# Antibody design against a stress responsive A/B barrel domain

The target was a stress responsive A/B barrel domain from Streptomycetaceae. Its modelled binding site covered a helical surface, a neighbouring strand and nearby loop residues.

Target sequence: MIRNIVFFKLNDGVTAENPDVAAGVELVEALEKEIPEIRQWEFGGHALDRMPISYDFALNSLFEDVDAFLRFMHHPAHQAVIAHWQTFSSWVVVDMDV

Starting antibody Fv: VH: EVQLVESGGGLIQPGGSLRLSCAASGFTFSNYNMSWVRQAPGKGLEWVSVIENFGETEYADSVKGRFTISRDNSKNTLYLQMSSLRAEDTAVYYCARAVFVNLDYWGQGTMVTVSS VL: DIQMTQSPFTLSASVGDRVTITCRASQSIYGFLNWYQQKPGKAPKLLIYAAKTLQSGVPSRFSGSESGTDFTLTISSLQPEDFATYYCQQTLEYPWTFGQGTKVEIK

Here is the predicted structure of the unmutated complex.
Amino acid sequence: MIRNIVFFKLNDGVTAENPDVAAGVELVEALEKEIPEIRQWEFGGHALDRMPISYDFALNSLFEDVDAFLRFMHHPAHQAVIAHWQTFSSWVVVDMDV
Amino acid sequence: EVQLVESGGGLIQPGGSLRLSCAASGFTFSNYNMSWVRQAPGKGLEWVSVIENFGETEYADSVKGRFTISRDNSKNTLYLQMSSLRAEDTAVYYCARAVFVNLDYWGQGTMVTVSS
Amino acid sequence: DIQMTQSPFTLSASVGDRVTITCRASQSIYGFLNWYQQKPGKAPKLLIYAAKTLQSGVPSRFSGSESGTDFTLTISSLQPEDFATYYCQQTLEYPWTFGQGTKVEIK
């Protein structure tokens, strides 16, 4: 199985209360219903600000295999989420074979 | 409005070096992956290199070891350092922005001519 | 490396014609396929990404389709401004590769 982990960082001066961020959160959350390849989907905001360097959101997702993961990556709903989040954030990714 | 402006092209002898620049504006440059694509006169498009927003790079085999892509996010500028230039490197070099893996905005290009 | 084979190399058509350009990948690319338009002396312009999704601002007469490793760009009613060269590109893996291009000429 493939586990995809994403950590998002908002650009300086952008907060979770920004309407573009709020819309982006709804887009990420909607993907679970729109993309049948998704086996597990957990998305949440940073809760405990205890380190000088941290990320603002995390996504933890699971897919049956590489083929399912690539269909997810290609999916128009997922690409729309990427295009939206790129206007105010950046992120890092780990894809694990589990 | 997104703008990408390439510069630094010119005539150079084989074996020479040249540095291309691409000035970006109208978007948060540090959030986007950036790419160089070239086109030899009268020929098709050839992908050259990409630099991800966190600095990871990839190159076409034809330029690997000779070209170095880099970026300065404080100056909103993409670079291509070219060395050991060959006649087959003669092309218009385009700077392009990537949304995911899609090159959605391209500059006007800068011409590099490699000849004796 | 993934090779993209584009056909035809040159196509002549009249205004109003339906035009179809084909691109074949040497292996499965999971719809990681873009189409670009390039007019003479200009930079390429993204038309379609993800095989079938129109880029913002692109006229609805352009459409993309896929079947296995075969991809098509269709112009439903050719306009005078559609005189250009069209390129497909796979974006599944590096090196990203383009088809050799299709020049569309208006009769």

Structures and outcomes alike were computed, with nothing measured in the lab. Each design was compared with the incumbent, the best so far. Binder residues are marked HC (heavy chain) or LC (light chain) and numbered sequentially along each chain. Unmarked residues are the target's.

## 1. HC T28I and HC F54L

HC Thr28 in CDR-H1 grazed Asn11 and Thr87, while HC Phe54 in CDR-H2 packed against Ser90, Trp91 and Val92. The predicted verdict was a gain, and this design became the incumbent.

HC Ile28 packed on Asn11, HC Leu54 only brushed the strand, and HC Asn31 gained a hydrogen bond from its backbone to Gln86. Better seating of CDR-H1 may have helped, but neither change was tested alone.

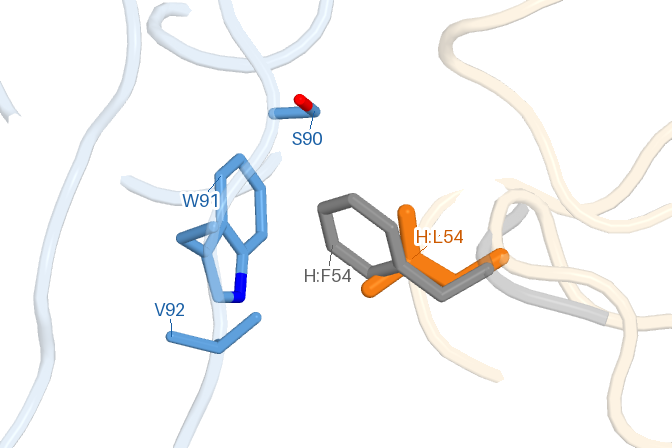
HC F54L beside Ser90, Trp91 and Val92, with the old side chain gray, the new one orange and target residues blue. Here and below, any dashes link polar atoms that lie close in one sampled model; the text counts only contacts that most of the models share.

## 2. HC N31Q, HC Y32H and LC L92F

In CDR-H1, HC Asn31 hydrogen-bonded to Asn11, Gln86 and Ser89, and HC Tyr32 lay against Gln86. LC Leu92 in CDR-L3 packed on Leu70. The changes seemed to leave predicted affinity far lower.

No reliable pose emerged. Glutamine's extra length might have misaligned the hydrogen bonds, though any of the three could have been responsible.

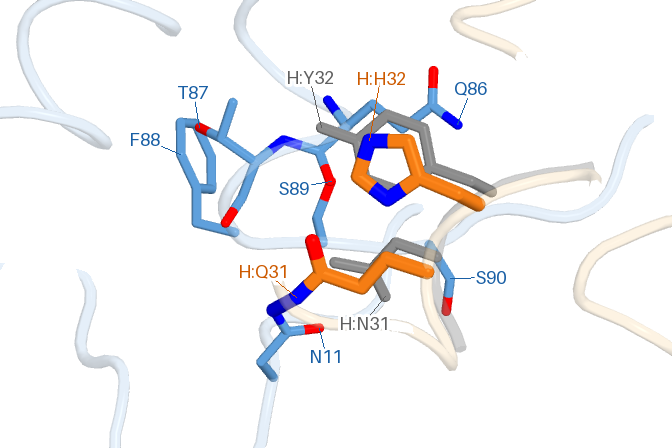
HC N31Q and HC Y32H near Asn11, Gln86 and Ser89.

## 3. HC N53S, LC Y30N and LC F32N

HC Asn53 in CDR-H2 skimmed Ser90. In CDR-L1, LC Tyr30 hydrogen-bonded to Asp67 and packed on it and Leu70, while LC Phe32 covered Leu70, Met73 and His74. This design was predicted to bind more weakly than the incumbent.

LC Asn32 hydrogen-bonded to His74, which HC Phe100 now also reached, but HC Ser53 and LC Asn30 made no lasting contact. Removing both rings uncovered Leu70 on that side, a plausible cost.

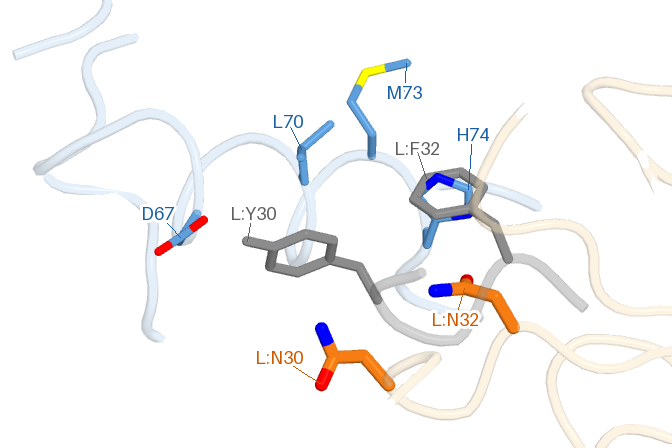
LC F32N and LC Y30N with Asp67, Leu70, Met73 and His74.

## 4. HC I28L, HC A98F and HC F100R

HC Ile28 rested on Asn11. In CDR-H3, HC Ala98 grazed Gln86 and HC Phe100 packed against Met73, Gln79 and Ile82. The computed verdict was a large loss.

The pose was uncertain. Placing a charge against a largely nonpolar patch was one possible cause, and crowding by HC Phe98 another.

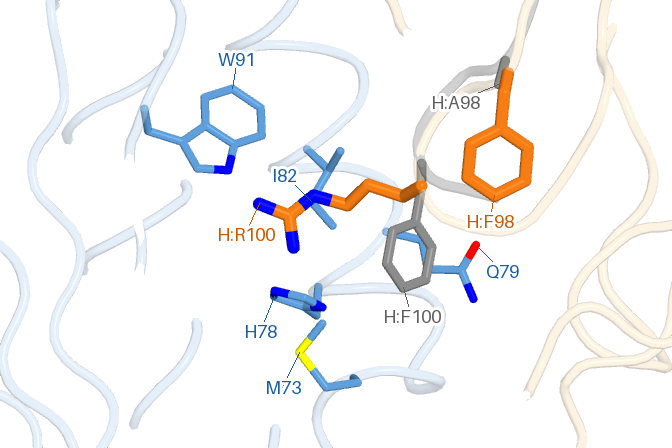
HC F100R and HC A98F laid onto the incumbent's pose, near Met73, Gln79, Ile82 and Trp91.

## 5. HC N102E and LC G31H

HC Asn102 in CDR-H3 hydrogen-bonded to Gln79, and the backbone of LC Gly31 in CDR-L1 to His74. Modelled affinity appeared much lower.

No dependable complex was found. Glutamate cannot donate a hydrogen bond as asparagine can, and histidine needs room that glycine does not, so either might have interfered.

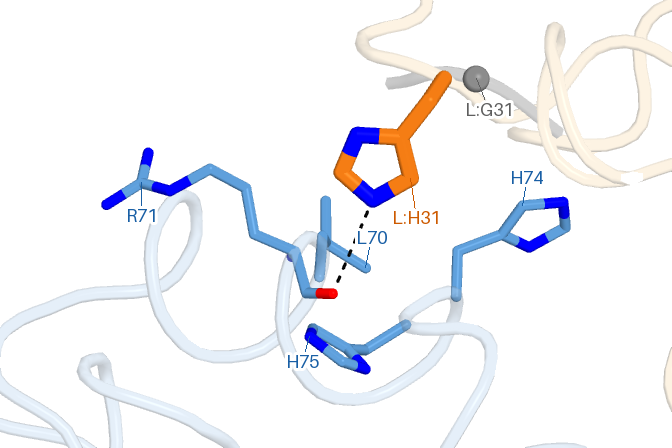
LC G31H near Leu70, Arg71, His74 and His75.

## 6. HC N31L

This change removed the amide from HC Asn31, the hydrogen-bonding partner of Asn11, Gln86 and Ser89. Carrying it, the binder was expected to be weaker than the incumbent.

HC Leu31 packed on Asn11, Phe88 and Ser89 but made none of those bonds. New CDR-H3 backbone bonds to Gln86 apparently did not compensate. With the residue's size similar, this suggested that the polar contacts mattered.

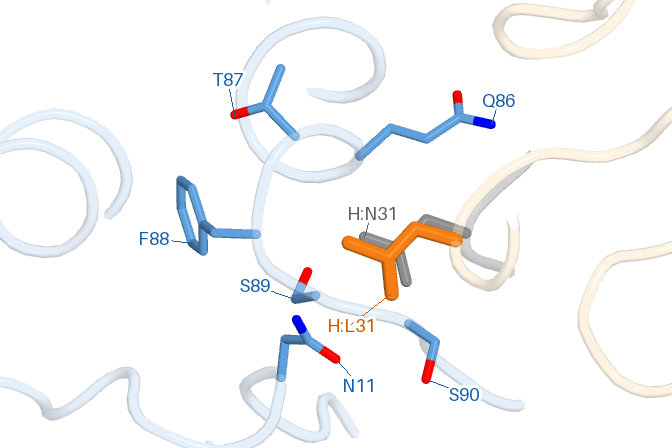
HC N31L among Asn11, Gln86, Phe88 and Ser89.

## 7. HC N31E and LC F32I

HC Asn31 bridged Asn11, Gln86 and Ser89, while LC Phe32 lay over Leu70, Met73 and His74. The prediction was a heavy loss.

The binder had no convincing placement. Glutamate's side chain cannot donate to backbone carbonyls, which may have mattered, although the isoleucine's effect was not separated.

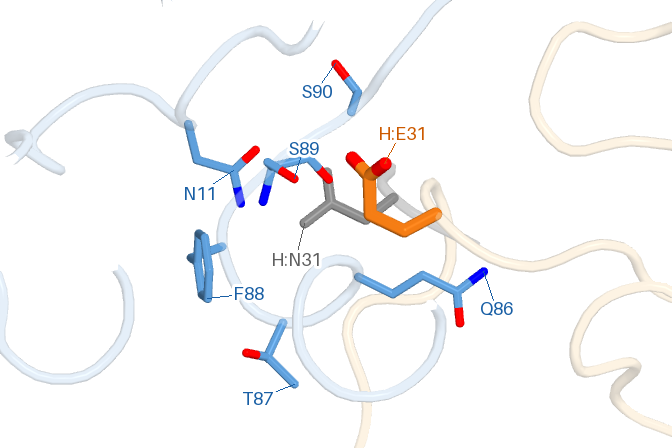
HC N31E near Asn11, Gln86 and Ser89.

## 8. LC G31K

LC Gly31 met the target through a backbone hydrogen bond to His74. Lysine seemed to leave computed affinity far lower.

LC Lys31 packed on His74, and both that bond and one from the LC Ala50 backbone disappeared. Together with design 5, this suggested little tolerance for a large side chain here.

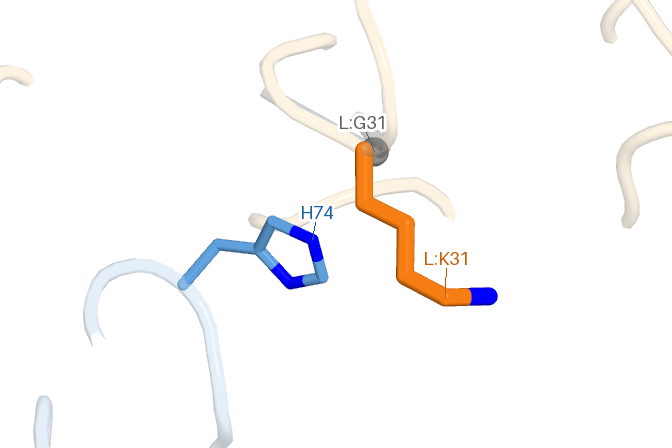
LC G31K beside His74.

## 9. LC F32A

This change removed the ring that touched Leu70, Met73 and His74. The binder was predicted to be stronger and became the incumbent.

LC Ala32 touched only His74, and HC Phe100 extended its packing to that residue, perhaps using the freed space. The same contact had appeared in design 3, where other losses may have outweighed it. The LC Gly31 and LC Ala50 backbone bonds to His74 vanished here too, so their loss alone probably did not explain design 8.

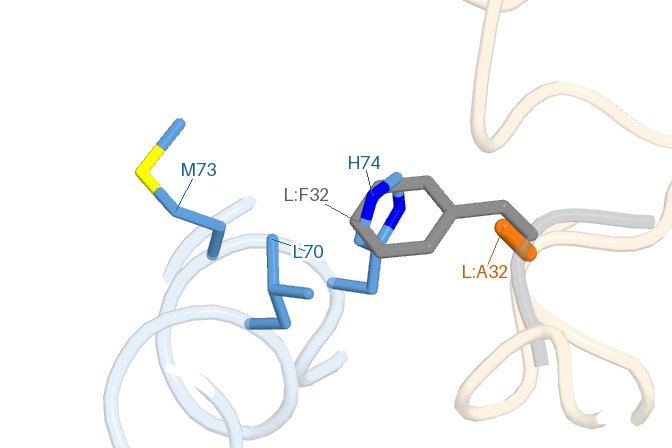
LC F32A with Leu70, Met73 and His74.

## 10. HC L54F, HC F100V and LC A32F

HC Leu54 brushed Trp91 and Val92, HC Phe100 spanned Met73, His74, Gln79 and Ile82, and LC Ala32 touched His74. The modelled verdict was a large loss.

HC Val100 reached only Ile82. The restored LC Phe32 packed on Met73 and His74, while HC Phe54 found no stable contact. Neither ring appeared to make up for the one removed.

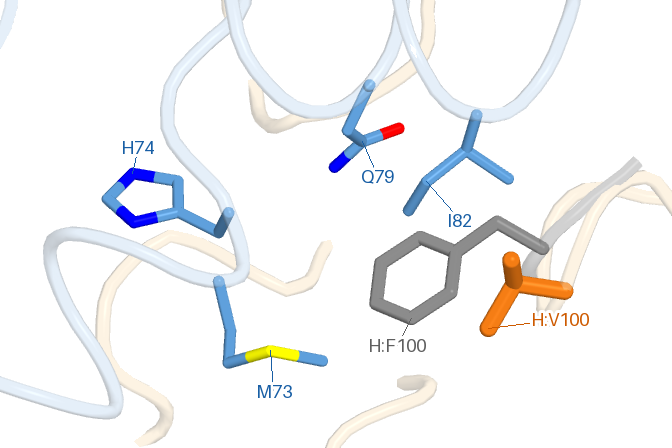
HC F100V with Met73, His74, Gln79 and Ile82.

## 11. HC L54I, HC V99R and LC L92T

HC Leu54 skimmed Trp91 and Val92, HC Val99 in CDR-H3 packed on Ala83, and LC Leu92 on Leu70. Predicted affinity appeared lower.

HC Ile54 and HC Arg99 kept the same partners, but LC Thr92 left Leu70 and only grazed His74. HC Asn31 also lost the bond from its backbone to Gln86. Either loss could have contributed.

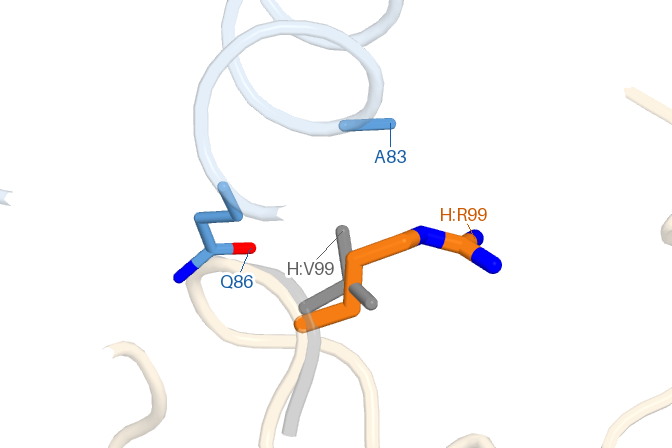
HC V99R near Ala83 and Gln86.

## 12. HC I28N, HC F100L and LC Y49F

HC Ile28 packed on Asn11, HC Phe100 on its helical patch, and the framework residue LC Tyr49 on Gln79. This design was expected to bind far more weakly.

Without a trustworthy pose, the cause stayed unclear, though this was another design lacking the HC Phe100 ring.

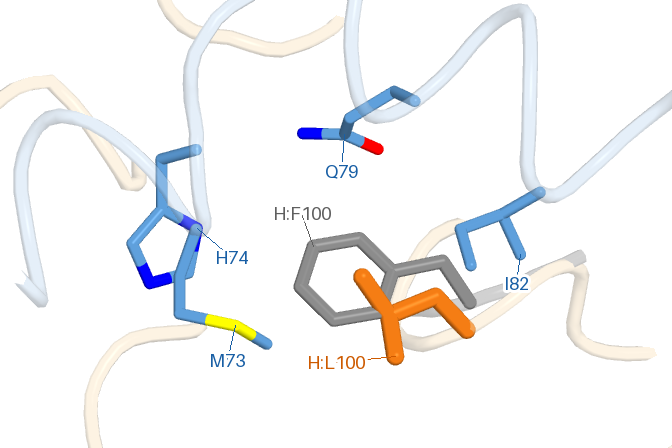
HC F100L near Met73, His74, Gln79 and Ile82.

## 13. HC F100V

Only HC Phe100 changed, the residue spanning Met73, His74, Gln79 and Ile82. The computed verdict was a steep loss.

Valine again contacted only Ile82. It was hydrophobic but probably too short to cover the patch, and this change alone could have accounted for design 10.

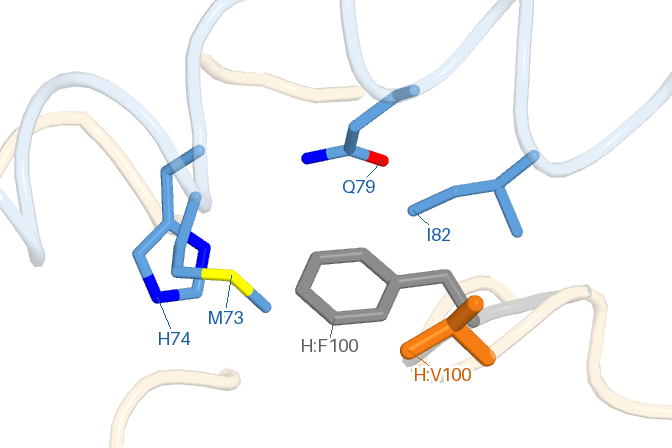
HC F100V facing Met73, His74, Gln79 and Ile82.

## 14. LC T91V

LC Thr91 in CDR-L3 lightly touched His74. The change seemed to leave predicted affinity about where it was, and the incumbent stayed.

The similarly shaped valine kept that light contact, and LC Ala50 picked up Pro76. The hydroxyl apparently contributed little.

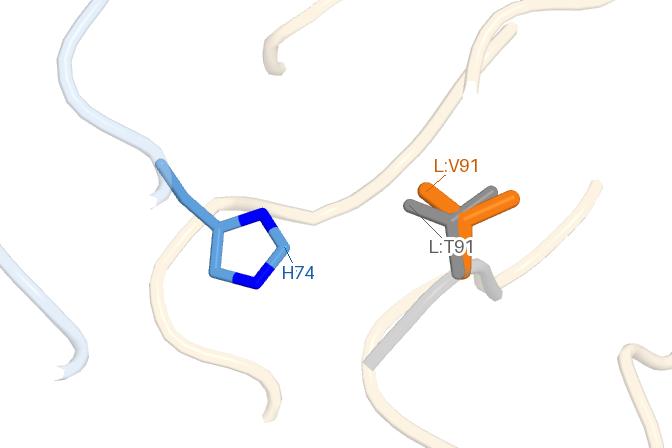
LC T91V beside His74.

## 15. HC Y32Q

HC Tyr32 packed against Gln86. With glutamine there, the binder was predicted to be weaker than the incumbent.

HC Gln32 kept the packing and added a hydrogen bond to Gln86. However, HC Ile28 left Asn11, and HC Asn31 lost the bond from its backbone to Gln86. The ring may have helped position CDR-H1.

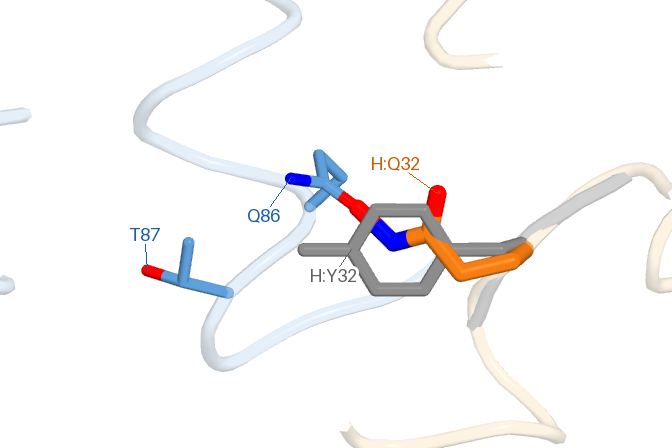
HC Y32Q with Gln86 and Thr87.

## 16. HC N33D, HC E58Y and LC Y49H

HC Asn33 in CDR-H1 and HC Glu58 in CDR-H2 had no persistent target contact, while LC Tyr49 packed on Gln79. The predicted verdict was a gain, and this design became the incumbent.

Both HC positions remained out of steady contact, and LC His49 only brushed Gln79. The contacts did not explain the improvement.

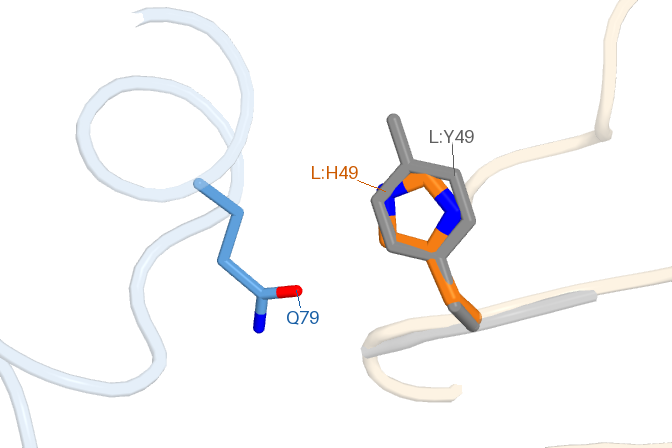
LC Y49H beside Gln79.

## What the target favored

Design 16 was the best overall, with a confidently modelled interface and predicted binding far better than the start. It carried HC T28I, N33D, F54L and E58Y, plus LC F32A and Y49H.

Final sequence: VH: EVQLVESGGGLIQPGGSLRLSCAASGFIFSNYDMSWVRQAPGKGLEWVSVIENLGETYYADSVKGRFTISRDNSKNTLYLQMSSLRAEDTAVYYCARAVFVNLDYWGQGTMVTVSS VL: DIQMTQSPFTLSASVGDRVTITCRASQSIYGALNWYQQKPGKAPKLLIHAAKTLQSGVPSRFSGSESGTDFTLTISSLQPEDFATYYCQQTLEYPWTFGQGTKVEIK

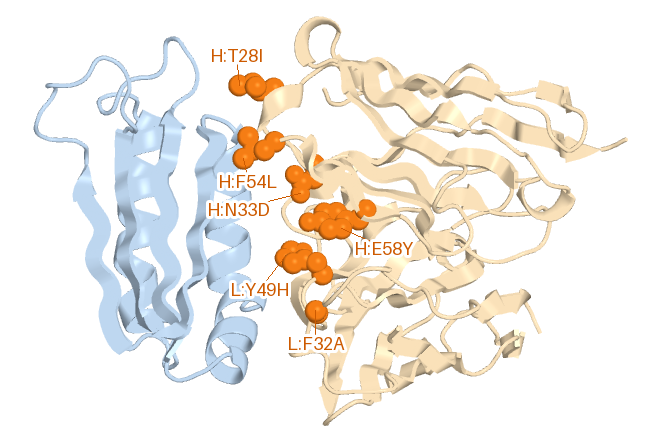
The final complex, with the target pale blue, the binder pale orange and side chains that differ from the start as orange spheres.

The predictions favored an aromatic ring at HC 100 across Met73, His74, Gln79 and Ile82, with a small alanine at LC 32 and glycine at LC 31 near His74. At the other end, they favored asparagine at HC 31 for hydrogen bonds to Asn11, Gln86 and Ser89, supported by HC Tyr32.

Evidence from combined changes more tentatively supported LC Tyr30 and LC Leu92 around Leu70, HC Ile28 on Asn11, HC Val99 on Ala83 and HC Asn102 bonding to Gln79. The predictions argued against shrinking HC Phe100, replacing HC Asn31, trading the HC Tyr32 ring for a hydrogen bond, or putting a large side chain at LC 31.